# Side-chain swaps in an antibody Fv against a bacterial GIY-YIG domain-containing protein

The target is a bacterial GIY-YIG domain-containing protein, with this sequence: MKCYYTYIITNRKSGTIYTGMTNDLAVRIYQHKQKLVPGFSKKYNLNKLVWFEEHRTPQDAIDREKQIKGWKRYKKIALIEEMNPQWMDLYKGLF

The starting antibody Fv, numbered sequentially along each chain, is: VH: QVQLVQSGAEVKKPGASVKVSCKASGYTFTYYIIHWVRQAPGQGLEWMGYIEPRDDDIKYNEKFRGKATMTSDTSASTAYMELSSLRSDDTAVYYCARTVPYADYLGYWGQGTTVTVSS VL: DIVMTQSPSTLSASVGDRVTITCKASQDIGAVLAWYQQKPGKAPKLLISDAKYLESGVPSRFSGSGSGTEFTLTISSLQPDDFATYFCQQTYSPVDTFGQGTKLEIK

Structure prediction before any mutation:
């Protein structure tokens, strides 16, 4: 596996946002949708993929995850809307 | 355990300045936003702004632009707020606070620093 | 700036009462609202995130509801420990704002 991902999931546009990283985006989002990932994402039913970014190294994905986590909500929203202005669930497009 | 420990109370004369510190522990300082909130005697909470320590990105409430200067020292895991040209209506308790994971709400608060400005 | 208006400013109640505090936003903020409790001489404590989710360790007698422009904090059976000042906060915009507070006093 040579690709790494930073991603954002939510329950709805005006709702809770969660930033994560993974080496297998489709599997990780499936796990969120099945409530197999414990913590905030399960508690808030966060399973809609609204943004992601591919990285060549795990360190780049980790660094980006840390950066985005440290942002105010409006900056996360701007990032999401640059890629996904309609807030579509991007999961189906991974196939 | 996340902890924010602020510097002690200050008594200042009008025209002076004060620098309040907020030392963070129990987490990686650069992962989370630090906010500053003030509370004048008998009054409500007033948001002053925030600093994002990783990128040194700062947002001020417009009311405090030019009055407050926010900085951070990542090697010391400490945020600072300096108030300049102090007036008696700057008398308040000043809090630093950190967001909860994955949300912009203030789950962790310093104990507050009382700044008293009197002639 | 988004103005947050709380009502009432002061509320007198007895132990065992059901109390409701209202927070109104000057524009639609979705559910991007928190509630805080503050006791005299202490820092605020986060009670509720995203309008309705209780923070860890908050008693189940606290509940939050609302979206858009109107929000409520309800205490179903008031306890002695609940006499405090309550604040709402929006973080929908880049500029955070608090409501002016509601002081809950013993009758």
């Amino acid at each position: 596996m040579k690709c790494y991902y930073t991603y954002i999931i939510t329950n709805r546009k005006s709702g809770t946002i969660y930033t994560g990283m993974t080496n297998d985006l489709a599997v990780r989002i499936y796990q969120h949708k099945q409530k197999l990932v414990p913590g905030f994402s399960k508690k808030y039913n966060l399973n809609k993929l609204v943004w992601f970014e591919e990285h060549r190294t795990p360190q780049d994905a980790i660094d980006r995850e840390k950066q985005i986590k440290g942002w105010k909500r409006y900056k996360k929203i701007a990032l999401i809307e640059e890629m996904n202005p309609q807030w579509m669930d991007l999961y189906k497009g991974l196939f | 355990q996340v902890q924010l420990v602020q510097s002690g109370a200050e008594v200042k004369k009008p025209g002076a300045s004060v620098k309040v510190s907020c030392k963070a522990s129990g987490y990686t300082f650069t992962y989370y936003i630090i906010h500053w909130v003030r509370q004048a005697p008998g009054q409500g909470l007033e948001w002053m702004g925030y600093i994002e320590p990783r990128d040194d990105d700062i947002k001020y409430n417009e009311k405090f632009r030019g009055k407050a200067t926010m900085t951070s020292d990542t090697s010391a895991s400490t945020a600072y707020m300096e108030l300049s040209s102090l007036r008696s209506d700057d008398t308040a308790v000043y809090y630093c606070a950190r967001t909860v994971p994955y949300a912009d709400y203030l789950g962790y608060w310093g104990q507050g620093t009382t700044v008293t400005v009197s002639s | 700036d988004i103005v947050m208006t709380q009502s009432p400013s002061t509320l007198s109640a007895s132990v065992g009462d059901r109390v409701t505090i209202t927070c109104k936003a000057s524009q639609d903020i979705g559910a991007v609202l928190a509630w805080y409790q503050q006791k005299p001489g202490k820092a605020p404590k986060l009670l509720i995130s995203d309008a309705k989710y209780l923070e860890s360790g908050v008693p189940s007698r606290f509940s939050g509801s609302g979206s858009g422009t109107e929000f409520t904090l309800t205490i179903s059976s008031l306890q002695p420990d609940d006499f405090a000042t309550y604040f709402c906060q929006q973080t929908y915009s880049p500029v955070d704002t608090f409501g002016q507070g509601t002081k809950l006093e013993i009758k």

All structures and effects on binding described here are a prediction model's plausible estimates, and none has been measured.

## Round 1: light-chain A31→E

Light-chain A31, in CDR-L1, only grazes target R12 and S14. The swap A31→E, compared with the starting design, is predicted to preserve affinity for the target.

The glutamate forms a salt bridge with target R12, and its backbone hydrogen-bonds to that of target S14. Meanwhile, light-chain S49 loses its hydrogen bond to target Y44. The gains and losses may cancel, or the ion pair may barely repay the cost of shedding water. The starting design remains the current lead.

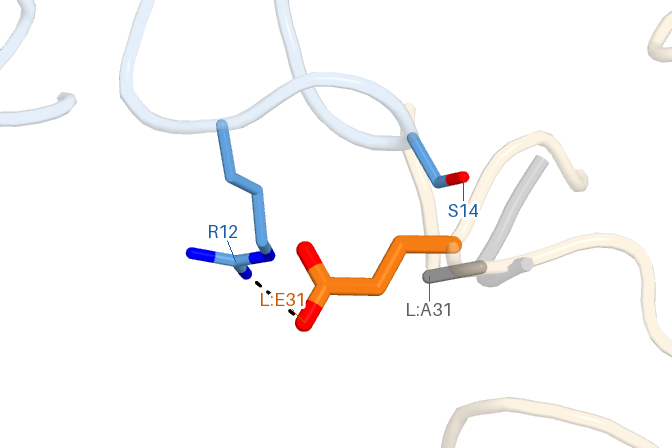
Light-chain A31→E is shown with the old side chain in gray, the new one in orange, and target R12 and S14 in blue. These views use one predicted model apiece and draw its polar contacts as dashes; some don't hold up in repeat predictions, and the text doesn't count them.

## Round 2: heavy-chain Y102→L

Heavy-chain Y102, in CDR-H3, rests against F40 on a target helix. With Y102→L, predicted affinity is diminished versus the current lead.

The variant cannot be placed reliably on the target, so its contacts are unknown. Leucine is hydrophobic, but it probably cannot replace the broad, flat face that a ring offers to a phenylalanine. The tyrosine stays.

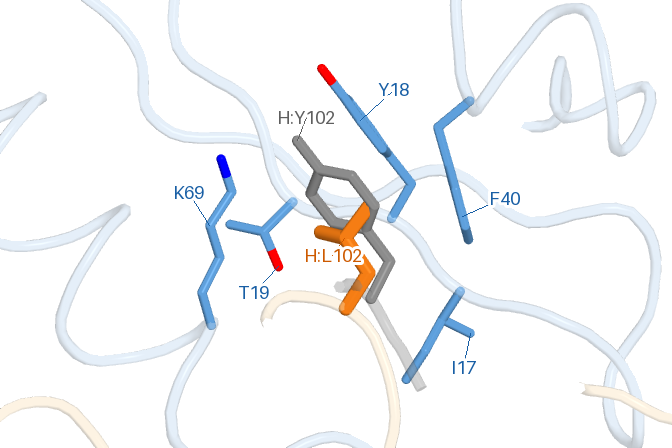
Heavy-chain Y102→L is shown with target I17, Y18, T19, F40 and K69.

## Round 3: heavy-chain A103→R

Heavy-chain A103, the next residue in CDR-H3, makes no lasting contact with the target. The takeaway for A103→R is that predicted binding improves.

The arginine lies against target F40 and hydrogen-bonds to target Y44, which loses its bond to light-chain S49. Heavy-chain Y102 also gains backbone hydrogen bonds to target K69 and K76. Arginine seems to suit this aromatic patch because it is long enough to reach it and combines a packing surface with a polar tip. The swap is carried forward.

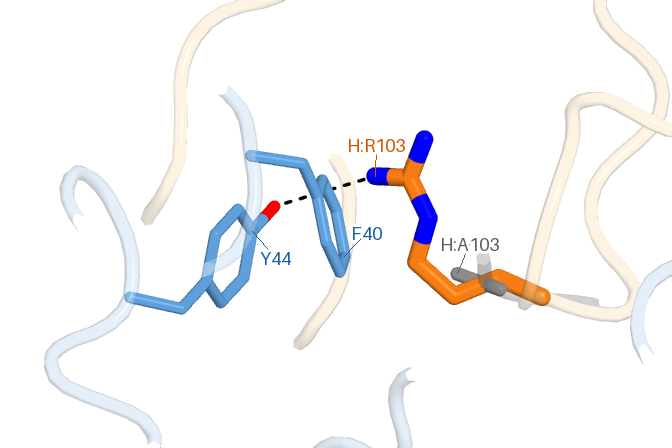
Heavy-chain A103→R is shown with target F40 and Y44.

## Round 4: light-chain Y53→I

Light-chain Y53, in CDR-L2, leans on target Y44. Carrying Y53→I, the modelled complex appears less stable than that of the current lead.

The isoleucine still meets target Y44 and also reaches target T16, while light-chain A31 gains a backbone hydrogen bond to target S14. These added contacts do not explain the decline. Possibly a branched aliphatic group fits the target's tyrosine less well than another ring does. The swap is dropped.

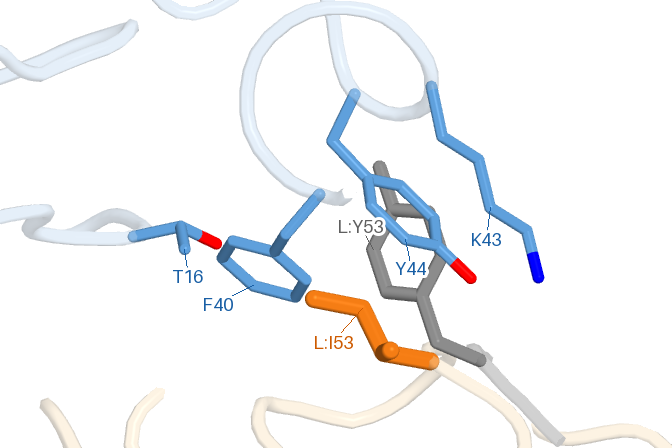
Light-chain Y53→I is shown with target T16, F40, K43 and Y44.

## Round 5: heavy-chain E52→F

Heavy-chain E52, in CDR-H2, forms a salt bridge with target K75. E52→F leaves the binder's predicted hold on the target tighter than that of the current lead.

The phenylalanine gives up the ion pair and covers target G70 and W71. Heavy-chain I33 gains contact with target G70, and heavy-chain R54 hydrogen-bonds to the backbone of target D63, although heavy-chain Y102 loses its backbone bond to target K69. Glycine leaves the main chain accessible, and a ring lying there is plausibly worth more than the salt bridge. F52 joins R103 in the current lead.

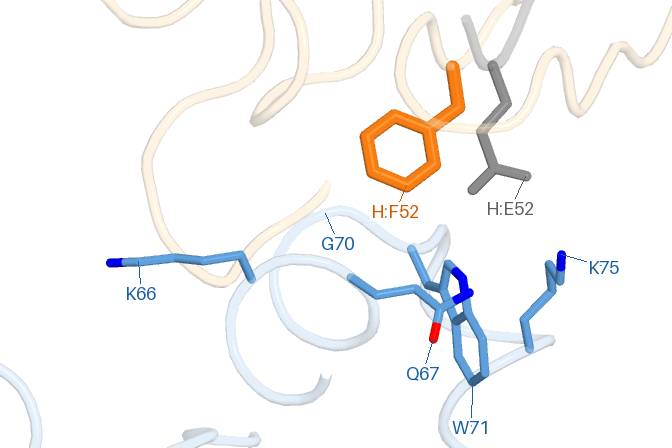
Heavy-chain E52→F is shown with target K66, Q67, G70, W71 and K75.

## Round 6: heavy-chain Y50→R

Heavy-chain Y50, in CDR-H2, lies along target K72 and hydrogen-bonds to target Y74. Consider Y50→R, which is predicted to worsen binding sharply.

No dependable binding arrangement emerges for this variant. A likely cause is that the swap removes a well-fitted ring while bringing positive charge close to target K72 and K75. The current lead is unchanged.

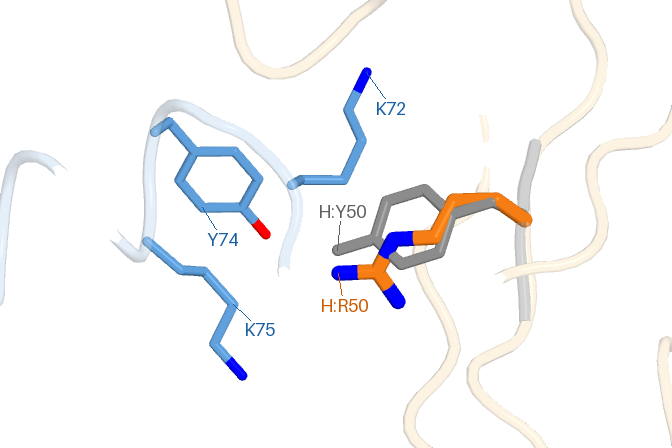
Heavy-chain Y50→R, laid onto the earlier design's pose, is shown with target K72, Y74 and K75.

## Round 7: light-chain D50→L

Light-chain D50, in CDR-L2, hydrogen-bonds to target T16 and sits against target Y44. D50→L, compared with the current lead, is predicted to reduce affinity greatly.

The modelled complex is too uncertain to show new contacts. Leucine's side chain cannot accept a hydrogen bond, so it may leave the target's nearby hydroxyl groups without a partner. The aspartate is kept.

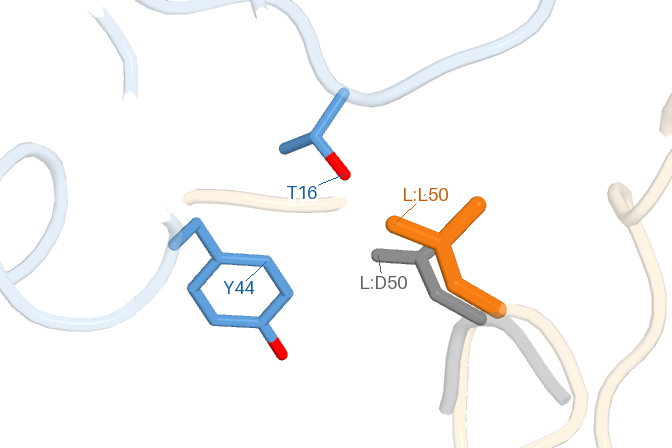
Light-chain D50→L, overlaid on the earlier design's pose, is shown with target T16 and Y44.

## Round 8: heavy-chain I33→T

Heavy-chain I33, in CDR-H1, presses against target G70, W71 and K72. With I33→T, predicted affinity is improved over the current lead.

The threonine merely brushes target G70, and heavy-chain K59 now meets target Y74. The contacts alone do not clearly account for the gain. A smaller, more polar side chain may ease crowding near heavy-chain F52, or be a better neighbour for the charged target K72. T33 is carried forward with F52 and R103.

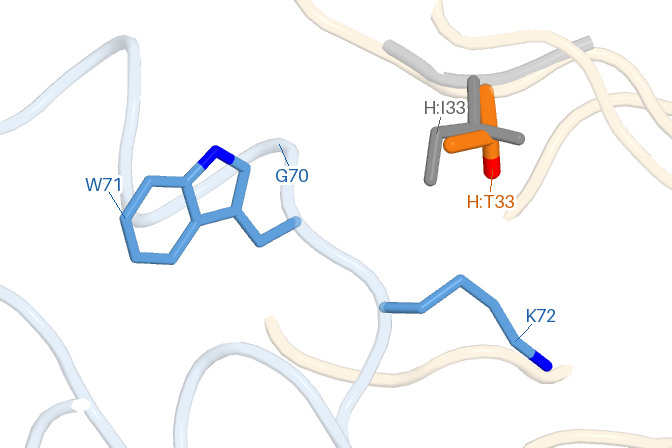
Heavy-chain I33→T is shown with target G70, W71 and K72.

## Round 9: heavy-chain Y50→H

Heavy-chain Y50 now touches both target K72 and Y74 and still hydrogen-bonds to the latter. The takeaway for Y50→H is that predicted binding deteriorates severely.

Histidine keeps the contact with target K72, but neither it nor heavy-chain K59 engages target Y74. A new hydrogen bond from heavy-chain T33 to the backbone of target G70 does not compensate. Taken with the arginine variant, this suggests that the position needs tyrosine's particular reach and hydroxyl group. Y50 stays.

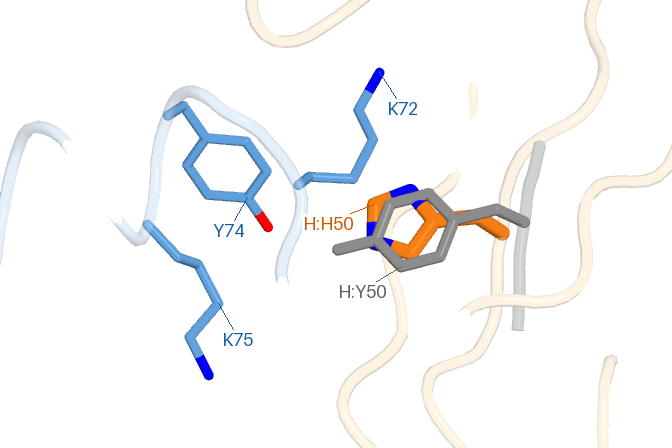
Heavy-chain Y50→H is shown with target K72, Y74 and K75.

## Round 10: heavy-chain D104→E

Heavy-chain D104, in CDR-H3, nestles against target K72, forms a salt bridge with it, and hydrogen-bonds to the backbone of target R73. Carrying D104→E, the modelled complex appears far less stable than that of the current lead.

Glutamate keeps these interactions and adds packing against target R73. However, heavy-chain H35 loses touch with target K72, and light-chain D50 loses the hydrogen bond it now makes to target Y44 in the current lead. The extra methylene may preserve the charge pair only by displacing its surroundings. The swap is set aside.

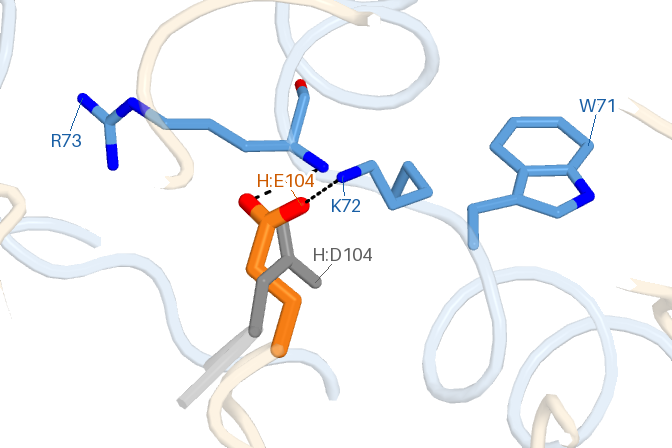
Heavy-chain D104→E is shown with target W71, K72 and R73.

## Round 11: light-chain P94→A

Light-chain P94, in CDR-L3, rests on target Y74. P94→A leaves the binder's predicted hold on the target about as it was.

Alanine touches the same ring, so a small nonpolar group appears sufficient without proline's rigidity. Heavy-chain K59 loses contact with target Y74 at no evident cost, which suggests that this contact is a minor one. The current lead keeps its proline.

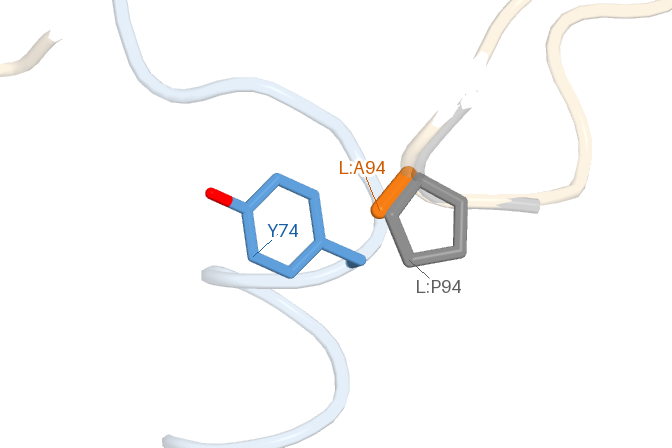
Light-chain P94→A is shown with target Y74.

## Round 12: heavy-chain F52→E

Heavy-chain F52 covers target G70 and W71. Consider F52→E, which restores the starting residue, now alongside heavy-chain T33, and is predicted to worsen binding greatly.

The salt bridge with target K75 returns, but the ring's packing is gone. Among other shifts, heavy-chain D57 and K59 lose packing against target K75 and Y74, respectively, and light-chain D50 moves its hydrogen bond from target Y44 to T16. With heavy-chain I33 already replaced, little remains to cover target G70 and W71, which may explain the size of the loss. F52 is retained.

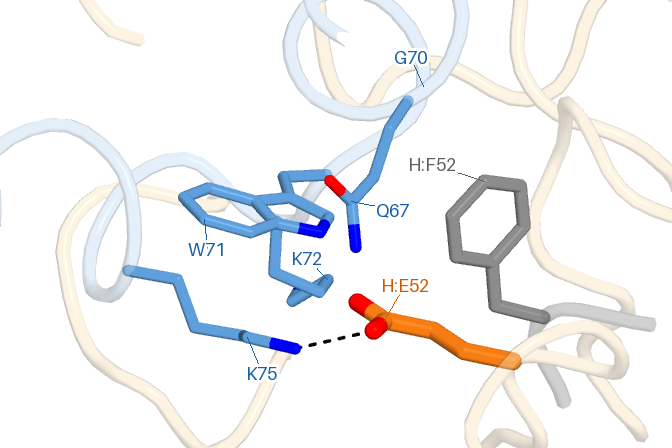
Heavy-chain F52→E is shown with target Q67, G70, W71, K72 and K75.

## Round 13: heavy-chain F52→K

Here lysine replaces the same heavy-chain ring over target G70 and W71. F52→K, compared with the current lead, is predicted to reduce affinity by a wide margin.

Lysine still contacts both residues. Heavy-chain D104 gains packing against target R73, while heavy-chain R54 loses its bond to the backbone of target D63. A flexible chain is probably a poor substitute for a flat ring, and its charge may be unwelcome among the target's lysines. Since both charged residues fare poorly, the site seems to favor a nonpolar surface. The phenylalanine stays.

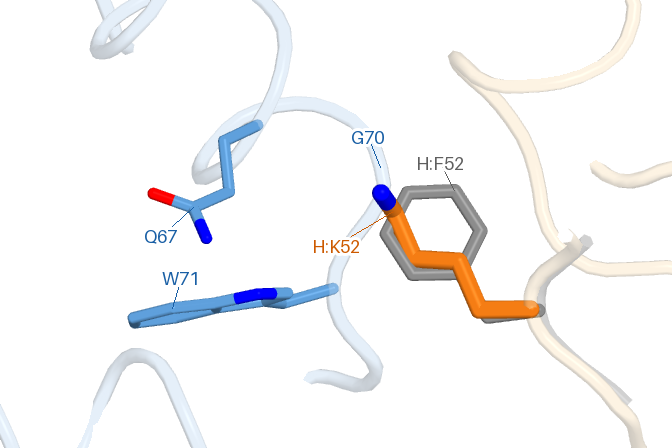
Heavy-chain F52→K is shown with target Q67, G70 and W71.

## Round 14: heavy-chain Y102→W

Heavy-chain Y102 now sits among target Y18, F40 and K69, with a backbone hydrogen bond to target K76. With Y102→W, predicted affinity is retained from the current lead.

Tryptophan reproduces these contacts and adds none. Set beside the leucine variant, this suggests that an aromatic face matters here and extra bulk brings little. The swap is not carried forward.

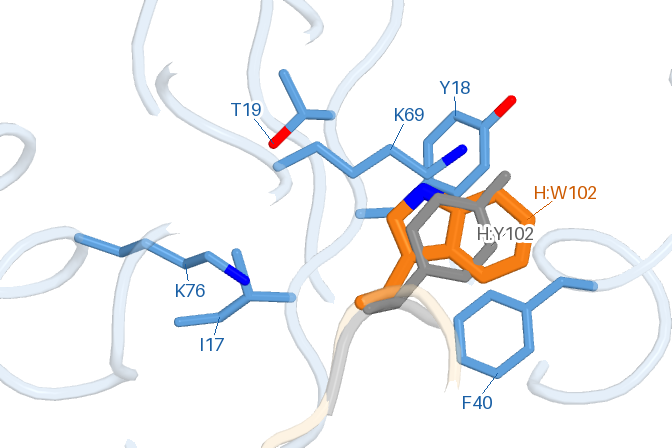
Heavy-chain Y102→W is shown with target I17, Y18, T19, F40, K69 and K76.

## Round 15: heavy-chain R103→V

Heavy-chain R103 lies against target F40 and hydrogen-bonds to target Y44. The takeaway for R103→V is that predicted binding deteriorates.

Valine only skims target T16 and F40. Target Y44 loses its hydrogen bonds to both the arginine and light-chain D50, which turns to target T16. New contacts with target R73 and S14 do not make up the difference. Like alanine, valine is probably too short and too nonpolar to serve this patch. R103 is kept.

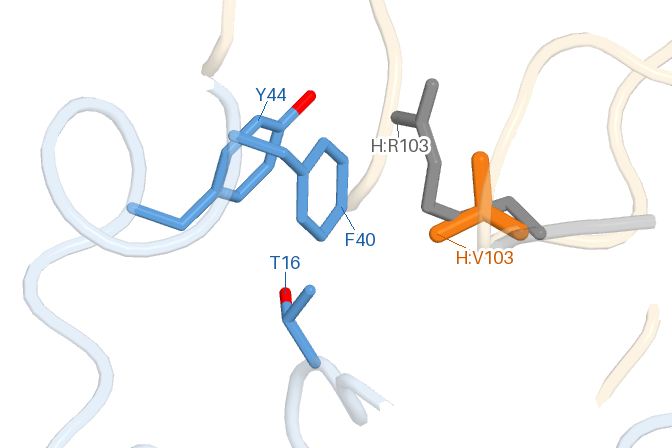
Heavy-chain R103→V is shown with target T16, F40 and Y44.

## The final design and what the target favors

The best design is the lead from round 8, which carries heavy-chain I33→T/E52→F/A103→R and an unchanged light chain. It is predicted to bind far better than the starting design, and its interface is modelled with confidence.

Its sequence is: VH: QVQLVQSGAEVKKPGASVKVSCKASGYTFTYYTIHWVRQAPGQGLEWMGYIFPRDDDIKYNEKFRGKATMTSDTSASTAYMELSSLRSDDTAVYYCARTVPYRDYLGYWGQGTTVTVSS VL: DIVMTQSPSTLSASVGDRVTITCKASQDIGAVLAWYQQKPGKAPKLLISDAKYLESGVPSRFSGSGSGTEFTLTISSLQPDDFATYFCQQTYSPVDTFGQGTKLEIK

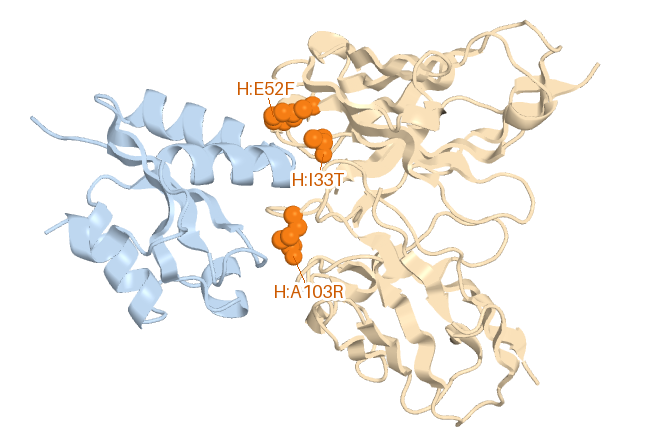
The whole final complex is shown with the target in pale blue, the binder in pale orange, and the side chains that differ from the start as orange spheres.

Along the target's basic stretch from G70 to K75, the predictions favor a mix of acids and rings. Heavy-chain D104 and light-chain D96 pair with target K72, and heavy-chain D57 pairs with target K75. Of these acids only D104 is varied, and there the shorter aspartate is strongly preferred. Heavy-chain Y50 supplies a ring and hydroxyl for target Y74, and heavy-chain F52 covers target G70 and W71. With that ring present, threonine suits heavy-chain position 33 better than isoleucine.

Around target F40 and Y44, the predictions favor aromatic packing supported by hydrogen bonds. In the heavy chain, this means tyrosine or tryptophan at 102 and arginine at 103. In the light chain, it means aspartate at 50 and tyrosine at 53, while positions 31 and 94 tolerate the swaps tried.

The predictions argue against trading the interface rings for aliphatic or charged side chains, shortening heavy-chain Y50 or R103, lengthening heavy-chain D104, or making light-chain D50 nonpolar. Shape and reach appear to matter as much as charge, and an added contact does not by itself improve predicted binding.